User: What is the target, and where does the binder sit?

Advisor: It is a putative pre-16S rRNA nuclease from Actinomycetes, possibly a single domain. The site combines helical surface with neighboring strands and loops. All structures and binding effects here are model predictions, not experimental findings.

User: These are the sequences.

Target: MNEEQSGPAATQWRRGRRLGVDLGKARVGVAVCDPDGILATPVATVRRDMRTSGEDIPSDIREIGEIAGEYDVVEIVVGLPVTLSGEEGPAAEHTRNWVRRFADHVSPVPVTLTDERLTTAVATRALNASGVRGKRKRSIVDQAAAVEILQNWLDHRRR

Starting minibinder: QSIIEKLEEALRRGNVEELFELLKELYKKVSDREVRSMIEFILFLYEEGRTEKAIYFARKLVESLKREQRQ

Structure prediction before any mutation:
């Protein structure tokens, strides 16, 4: 049971765009929804930055922050890859570490992790692993998991 | 009858082939990049045999477009 503040504020959906993020090994897929939370649409693919350390802002974090600002989002949703049993492996730990740094960068916009187990994001990523079928199809597939993650989250939050 | 109304009717009747033909027609008419990207995504799903998921997103797209018409 969520322990949100009691009263009407805890039950109200705030109108506004949301960003969905699929953190891959080499690329990050990004989706955005309309202000009413009806439909997630593909937006961009951003390359991972595995090299920036210390005080500098990784380029992937900076670029996604810029996209979030451009759309004036009220919330950012990041997929969390867990096993069907709910266990977290190295991919989930990498996601949590990335999110801690990303959340600091985009503060005060809230960043929420969402469980990917019941989405088709896993099947969509398997298409990516099977190889390239053209530049246009690669771009669609790179962003598709983010769309599915965000859409599933929207469906469960708004109903 | 507008194309949005035709899309709604195809969805209601379960006329899958007409639905996707109408989406291709809408694609030719719209300039909004988000709408165009979503149609491309929906058509990709259909081409890959993920027909039920494609229909799911088509329904959401129509719902979204109807909300924008009101505003």
């Amino acid at each position: 049971m969520n322990e949100e503040q009691s009263g009407p504020a805890a039950t109200q959906w705030r109108r506004g765009r949301r960003l969905g993020v699929d953190l891959g090994k080499a690329r990050v897929g990004v989706a955005v929804c309309d202000p009413d939370g009806i439909l997630a649409t593909p937006v961009a693919t951003v390359r991972r930055d595995m090299r920036t350390s210390g005080e500098d802002i990784p380029s992937d974090i900076r670029e996604i922050g810029e996209i979030a600002g451009e759309y004036d989002v009220v919330e950012i949703v990041v997929g969390l890859p867990v096993t069907l049993s709910g266990e977290e492996g190295p991919a989930a730990e990498h996601t949590r570490n990335w999110v801690r740094r990303f959340a600091d960068h985009v503060s005060p916009v809230p960043v929420t992790l969402t469980d990917e187990r019941l989405t088709t994001a896993v099947a969509t990523r398997a298409l990516n692993a099977s190889g390239v079928r053209g530049k246009r199809k690669r771009s669609i597939v790179d962003q598709a998991a983010a769309v599915e993650i965000l859409q599933n989250w929207l469906d469960h939050r708004r109903r | 009858q507008s194309i949005i109304e035709k899309l709604e009717e195809a969805l209601r009747r379960g006329n899958v082939e007409e639905l996707f033909e109408l989406l291709k027609e809408l694609y030719k008419k719209v300039s909004d990049r988000e709408v165009r990207s979503m149609i491309e995504f929906i058509l990709f799903l259909y081409e890959e045999g993920r027909t039920e998921k494609a229909i799911y997103f088509a329904r959401k797209l129509v719902e979204s477009l109807k909300r924008e018409q009101r505003q």

Mutations are in the binder, and their contact partners are target residues. Each variant is compared with the parent, the best design so far. What about Phe41→Asp + Arg50→Met? Phe41 rests against Pro42, Ala144 and Val147; Arg50 hydrogen-bonds to Thr124 and pairs with Glu148.

Advisor: This is computed to be strongly unfavorable, and no reliable binding arrangement emerges. Aspartate probably suits that nonpolar patch poorly, while methionine cannot form a salt bridge.

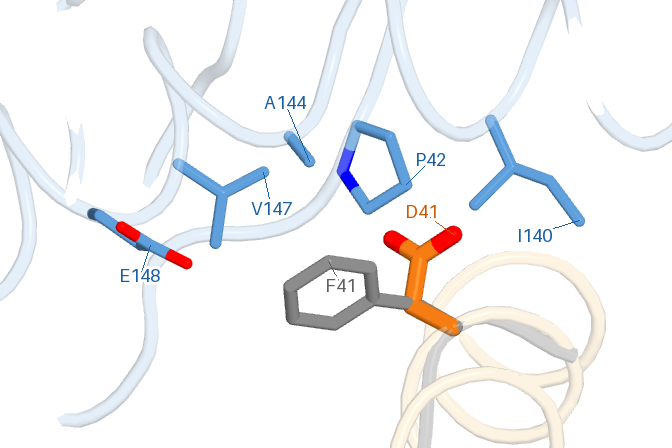
Phe41→Asp overlaid on the parent's pose near target Pro42, Ala144 and Val147, with the old side chain gray, the new orange and the target blue. Dashes in these pictures mark polar contacts in a single prediction; the text follows the consensus of the predictions, so the two can differ.

User: And Met38→Arg + Phe57→Leu? Met38 contacts Leu39 and Thr41; Phe57 contacts Leu39, Val147 and Gln151.

Advisor: The computed effect is very unfavorable. Arg38 keeps those neighbors but approaches the target's Arg17, and Leu57 loses Val147. Repulsion and thinner packing may both contribute.

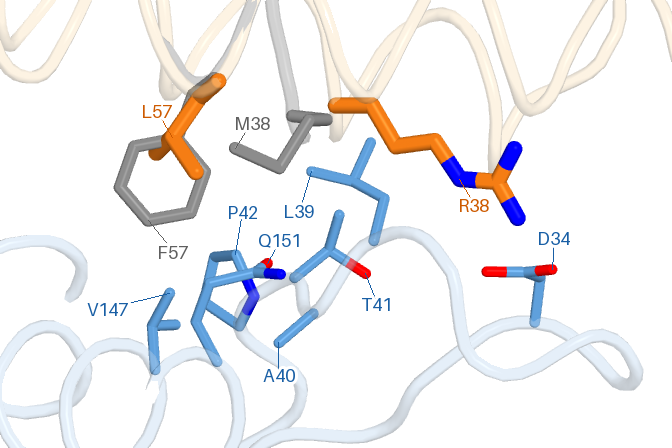
Met38→Arg + Phe57→Leu with target Leu39, Thr41 and Val147.

User: Glu40→Val + Arg67→Gln? Glu40 grazes Arg136 and Ile140; Arg67 lies against Ile38 and salt-bridges Asp36.

Advisor: Together they are computed to be highly unfavorable. Val40 meets Ile140 and Gln67 keeps its neighbors, but the lost salt bridge may outweigh the added packing.

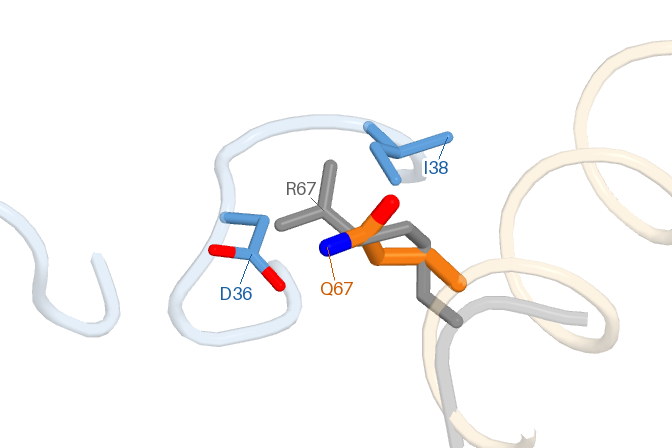
Arg67→Gln beside target Asp36 and Ile38.

User: What of Glu40→Pro + Lys60→Asn? Besides Glu40's light contacts, Lys60 touches Leu39 and pairs with Asp155.

Advisor: That is computed to be sharply unfavorable. Both replacements only skim the target. Asparagine forfeits the charge pair, and proline probably strains the binder's helix.

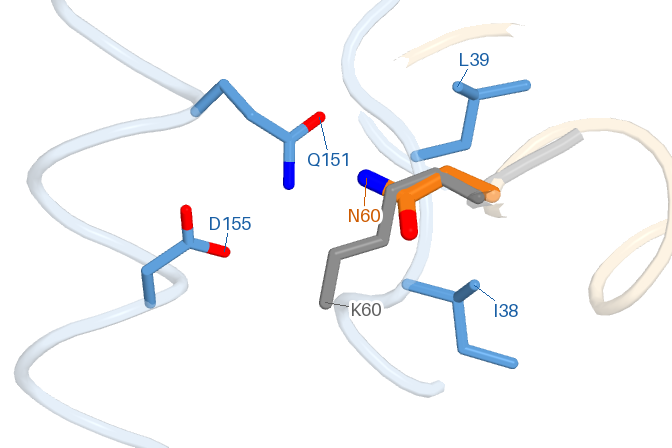
Lys60→Asn near target Leu39 and Asp155.

User: Glu47→Ile + Tyr56→Trp? Glu47 pairs with Lys137; Tyr56 leans on Gln151 and hydrogen-bonds to Asp155.

Advisor: It comes out strongly unfavorable in the computation. Trp56 retains only Gln151, Ile47 finds no lasting partner, and the binder's Arg50 loses its bridge to Glu148. The missing charge pairs are a plausible cause.

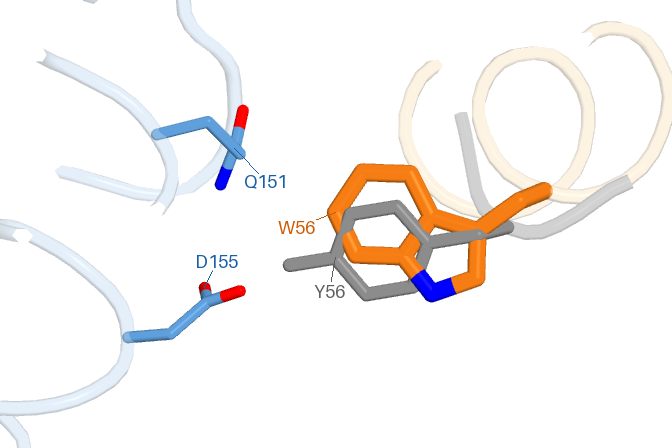
Tyr56→Trp beside target Gln151 and Asp155.

User: How about Glu34→Ala + Tyr56→His? Glu34 salt-bridges Arg17, and Tyr56 has the same partners as before.

Advisor: A large unfavorable change is computed. Ala34 merely brushes Thr41, and His56 hardly reaches Asp155. Both smaller residues seem to surrender contacts without replacing them.

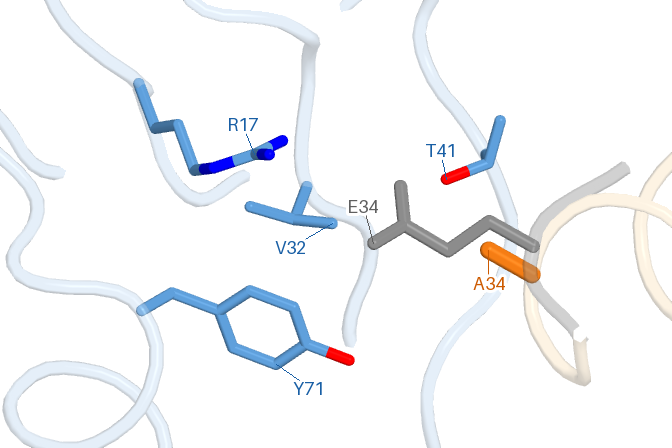
Glu34→Ala near target Arg17 and Thr41.

User: Phe41→Arg + Ser64→Arg? Phe41 covers the Pro42 patch, and Ser64 adjoins Leu39.

Advisor: The pair is computed to be severely unfavorable, leaving the binder's placement uncertain. Long, charged side chains likely fit badly against these nonpolar surfaces.

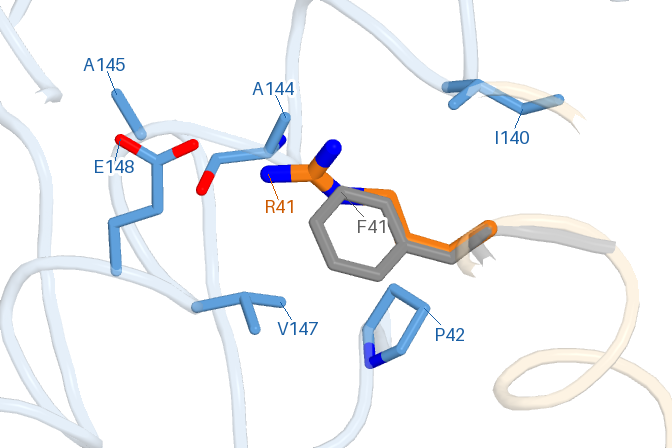
Phe41→Arg overlaid on the parent's pose near target Pro42, Ala144 and Val147.

User: Ser37→Asn + Ser64→Ala? Ser37 scarcely reaches Pro42, while Ser64 touches Leu39.

Advisor: This is computed to be favorable and becomes the parent. Asn37 hydrogen-bonds to Arg136 and the Pro42 backbone, Ala64 nestles against Ile38 and Leu39, and the binder's Gln71 gains a bond to Asp36. Asparagine's longer reach and alanine's nonpolar, helix-friendly character could each help.

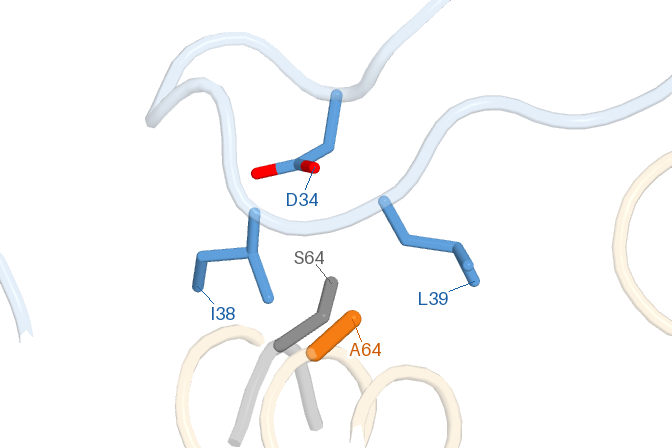
Ser64→Ala beside target Ile38 and Leu39.

User: Tyr56→Phe + Phe57→Tyr? Tyr56 contacts Gln151 and Asp155; Phe57 now contacts Val147 and Gln151.

Advisor: The swap is computed to be favorable, so it is carried forward too. Phe56 keeps Gln151 but loses the Asp155 bond. Tyr57 adds a hydrogen bond to Glu148, which the binder's Lys53 now salt-bridges. The hydroxyl may be more useful at 57, though neither mutation is tested alone.

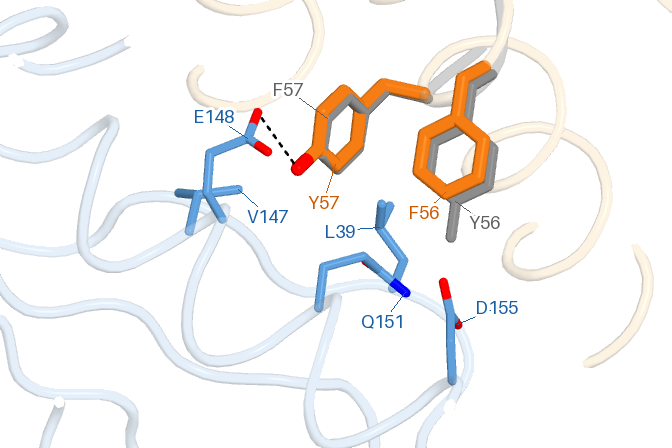
Tyr56→Phe + Phe57→Tyr with target Glu148, Gln151 and Asp155.

User: Glu48→Ser + Ala64→Gly? Glu48 skims Leu127 and Ser130; Ala64 sits on Ile38 and Leu39.

Advisor: The computed result is unfavorable. Ser48 stays peripheral, Gly64 loses steady contact, and the binder's Asn37 and Glu40 let go of Arg136. Glycine removes a packing methyl and may loosen the helix.

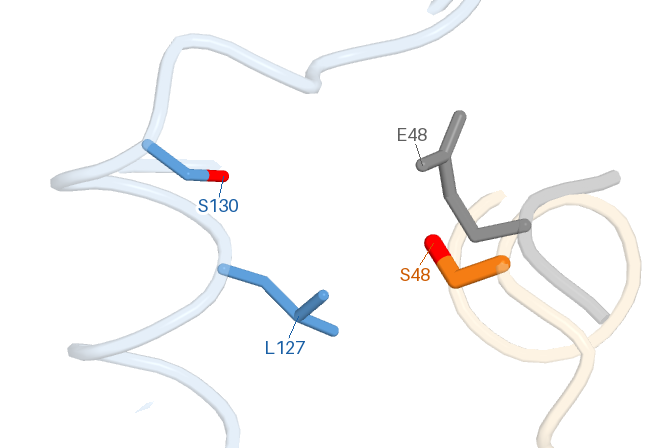
Glu48→Ser near target Leu127 and Ser130.

User: Met38→Phe + Ala64→Trp? Both parent residues touch Leu39, with Met38 also on Thr41 and Ala64 on Ile38.

Advisor: These are computed to be very unfavorable. Phe38 keeps methionine's partners, but Trp64 loses Ile38, and the binder's Asn37 loses its Pro42 backbone bond. The added bulk may disturb the fit.

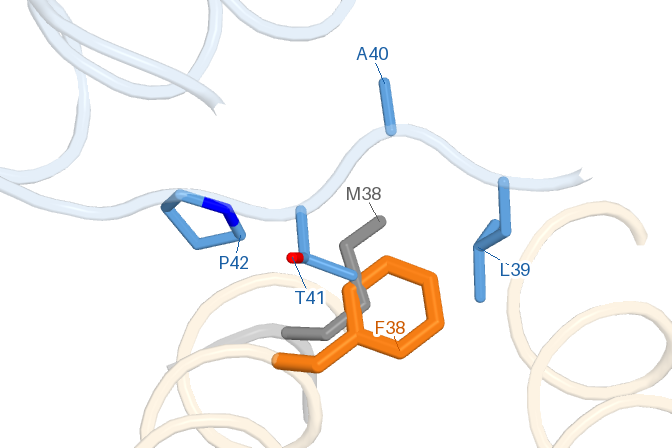
Met38→Phe beside target Leu39 and Thr41.

User: Arg33→Gln + Lys60→Asn? Arg33 hydrogen-bonds to Tyr71; Lys60 lies along Ile38 and Leu39 and pairs with Asp155.

Advisor: The outcome is computed to be strongly unfavorable. The binder shifts, Gln33 has no stable partner, and Asn60 only grazes Leu39. Shortening both side chains probably releases anchoring contacts.

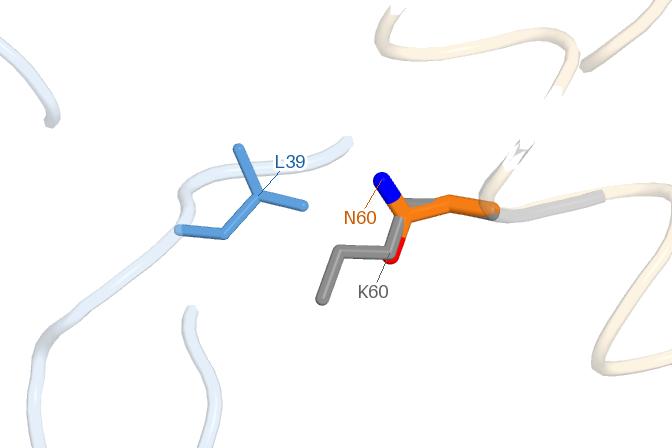
Lys60→Asn near target Leu39, with the parent overlaid on the new pose.

User: Asn37→Phe + Tyr57→Lys? Asn37 bonds to Pro42 and Arg136; Tyr57 contacts Val147, Glu148 and Gln151.

Advisor: This is computed to be deeply unfavorable, with no dependable pose. Phenylalanine cannot make asparagine's hydrogen bonds, and lysine presumably replaces the ring's packing poorly.

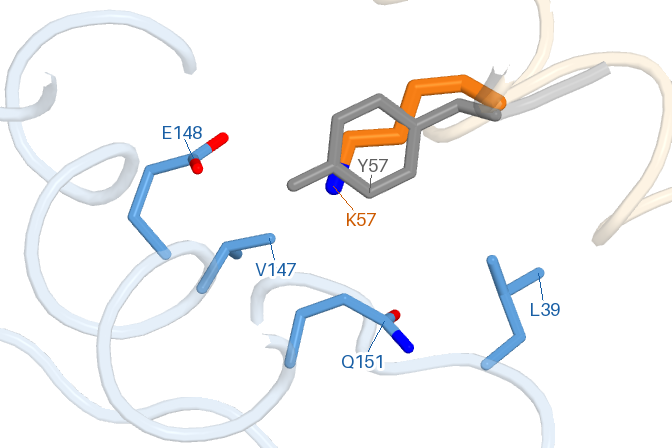
Tyr57→Lys near target Val147, Glu148 and Gln151.

User: Glu34→Leu + Phe56→Tyr? Glu34 pairs with Arg17, and Phe56 rests on Gln151.

Advisor: The computed effect is about neutral, so the parent stays. Leu34 trades the salt bridge for packing against Val32, Thr41 and Tyr71. Tyr56 regains Asp155, while the binder's Tyr57 loses Glu148. Gains and losses may cancel.

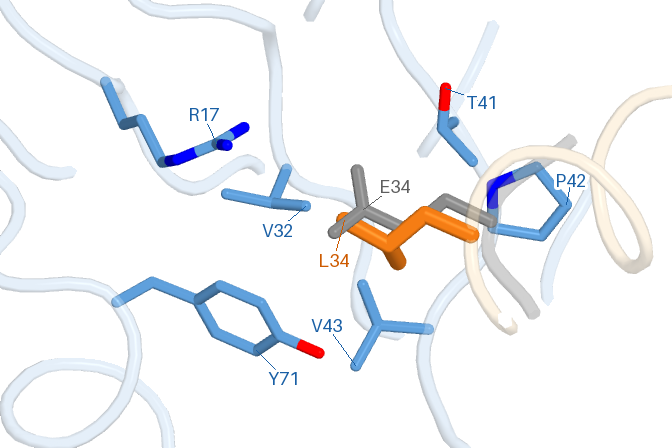
Glu34→Leu among target Arg17, Val32, Thr41 and Tyr71.

User: Met38→Trp + Tyr57→Lys? Met38 lies on Leu39 and Thr41; Tyr57 spans Val147, Glu148 and Gln151.

Advisor: The change is computed to be highly unfavorable, and the complex cannot be placed with confidence. Crowding at 38 or losing the ring at 57 could be responsible.

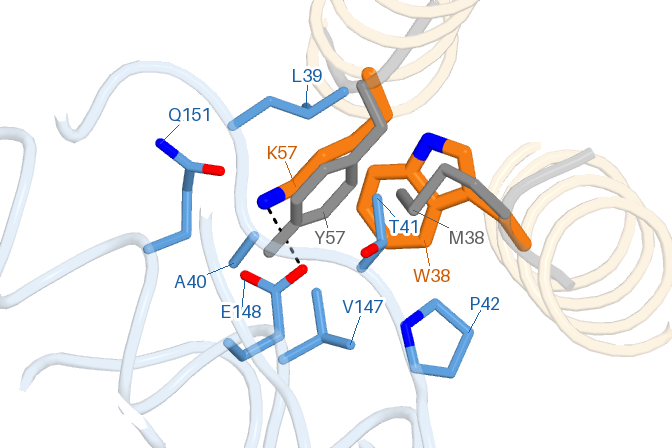
Met38→Trp + Tyr57→Lys with target Leu39, Thr41 and Val147.

User: Phe44→Leu + Gln71→Asp? Phe44 contacts Val132 and Val141; Gln71 hydrogen-bonds to Arg15 and Asp36.

Advisor: This is computed to be roughly neutral and is not kept. Leu44 settles against Lys137 and Ile140, while Asp71 approaches the like-charged Asp36. Leucine may pack adequately, and a flexible chain end may tolerate repulsion.

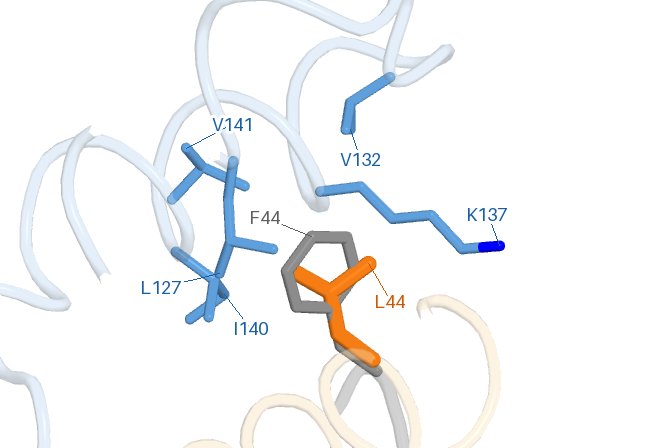
Phe44→Leu among target Val132, Lys137, Ile140 and Val141.

User: Glu34→Gln + Met38→Tyr? The parent residues contact Arg17, and Leu39 and Thr41, respectively.

Advisor: A strongly unfavorable effect is computed, without a trustworthy pose. Glutamine drops the charge and tyrosine adds bulk, but there are no reliable contacts to show which matters.

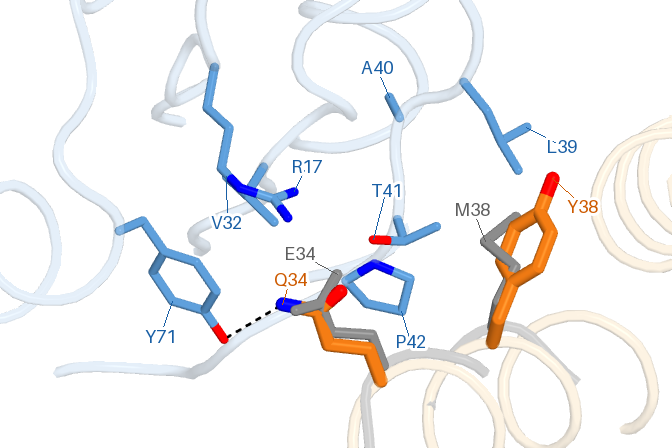
Glu34→Gln + Met38→Tyr near target Arg17, Leu39 and Thr41.

User: Glu47→Asp + Lys60→Met? Glu47 pairs with Lys137; Lys60 pairs with Asp155 and touches Ile38 and Leu39.

Advisor: They are computed to be very unfavorable. Asp47 makes no persistent contact, and Met60 retains only Ile38. Aspartate seems too short for its salt bridge, and methionine lacks the charge.

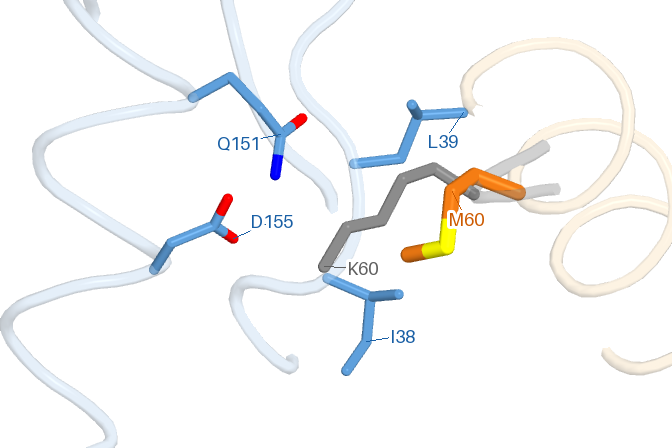
Lys60→Met near target Ile38, Leu39 and Asp155.

User: Which design is best overall?

Advisor: The one carrying Ser37→Asn + Tyr56→Phe + Phe57→Tyr + Ser64→Ala. It is computed to be favorable relative to the start, with a confidently predicted interface.

Final minibinder: QSIIEKLEEALRRGNVEELFELLKELYKKVSDREVRNMIEFILFLYEEGRTEKAIFYARKLVEALKREQRQ

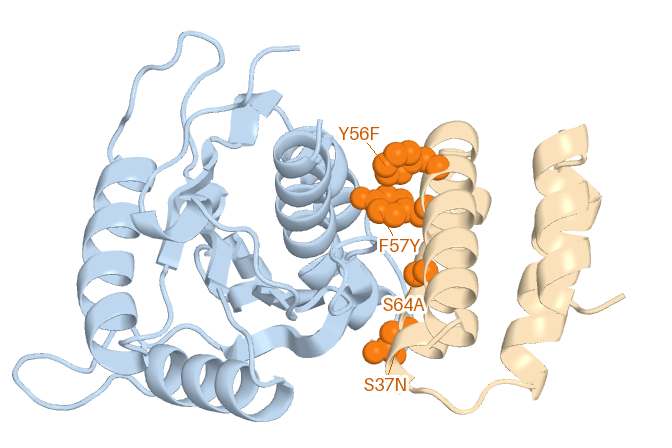
The final complex, with the target pale blue, the binder pale orange and the changed side chains as orange spheres.

User: What does this target want from a binder?

Advisor: The predictions favor a nonpolar center with polar partners around it, though paired mutations leave individual contributions uncertain. On the binder, that means Phe41 against target Pro42, Ala144 and Val147, flexible Met38 and small Ala64 against Leu39, and Tyr57 packing on Val147 while bonding to Glu148. Asn37 supplies hydrogen bonds to the Pro42 backbone and Arg136.

They also favor keeping the binder's long charged residues: Glu47 facing Lys137, Lys60 facing Asp155 and Arg67 facing Asp36. There appears to be latitude for leucine at binder positions 34 and 44, and for phenylalanine or tyrosine at 56. They argue against charge at 41, aromatics or arginine at 38, leucine or lysine at 57, glycine or bulk at 64, and shortening or neutralizing the salt-bridging residues without compensating contacts.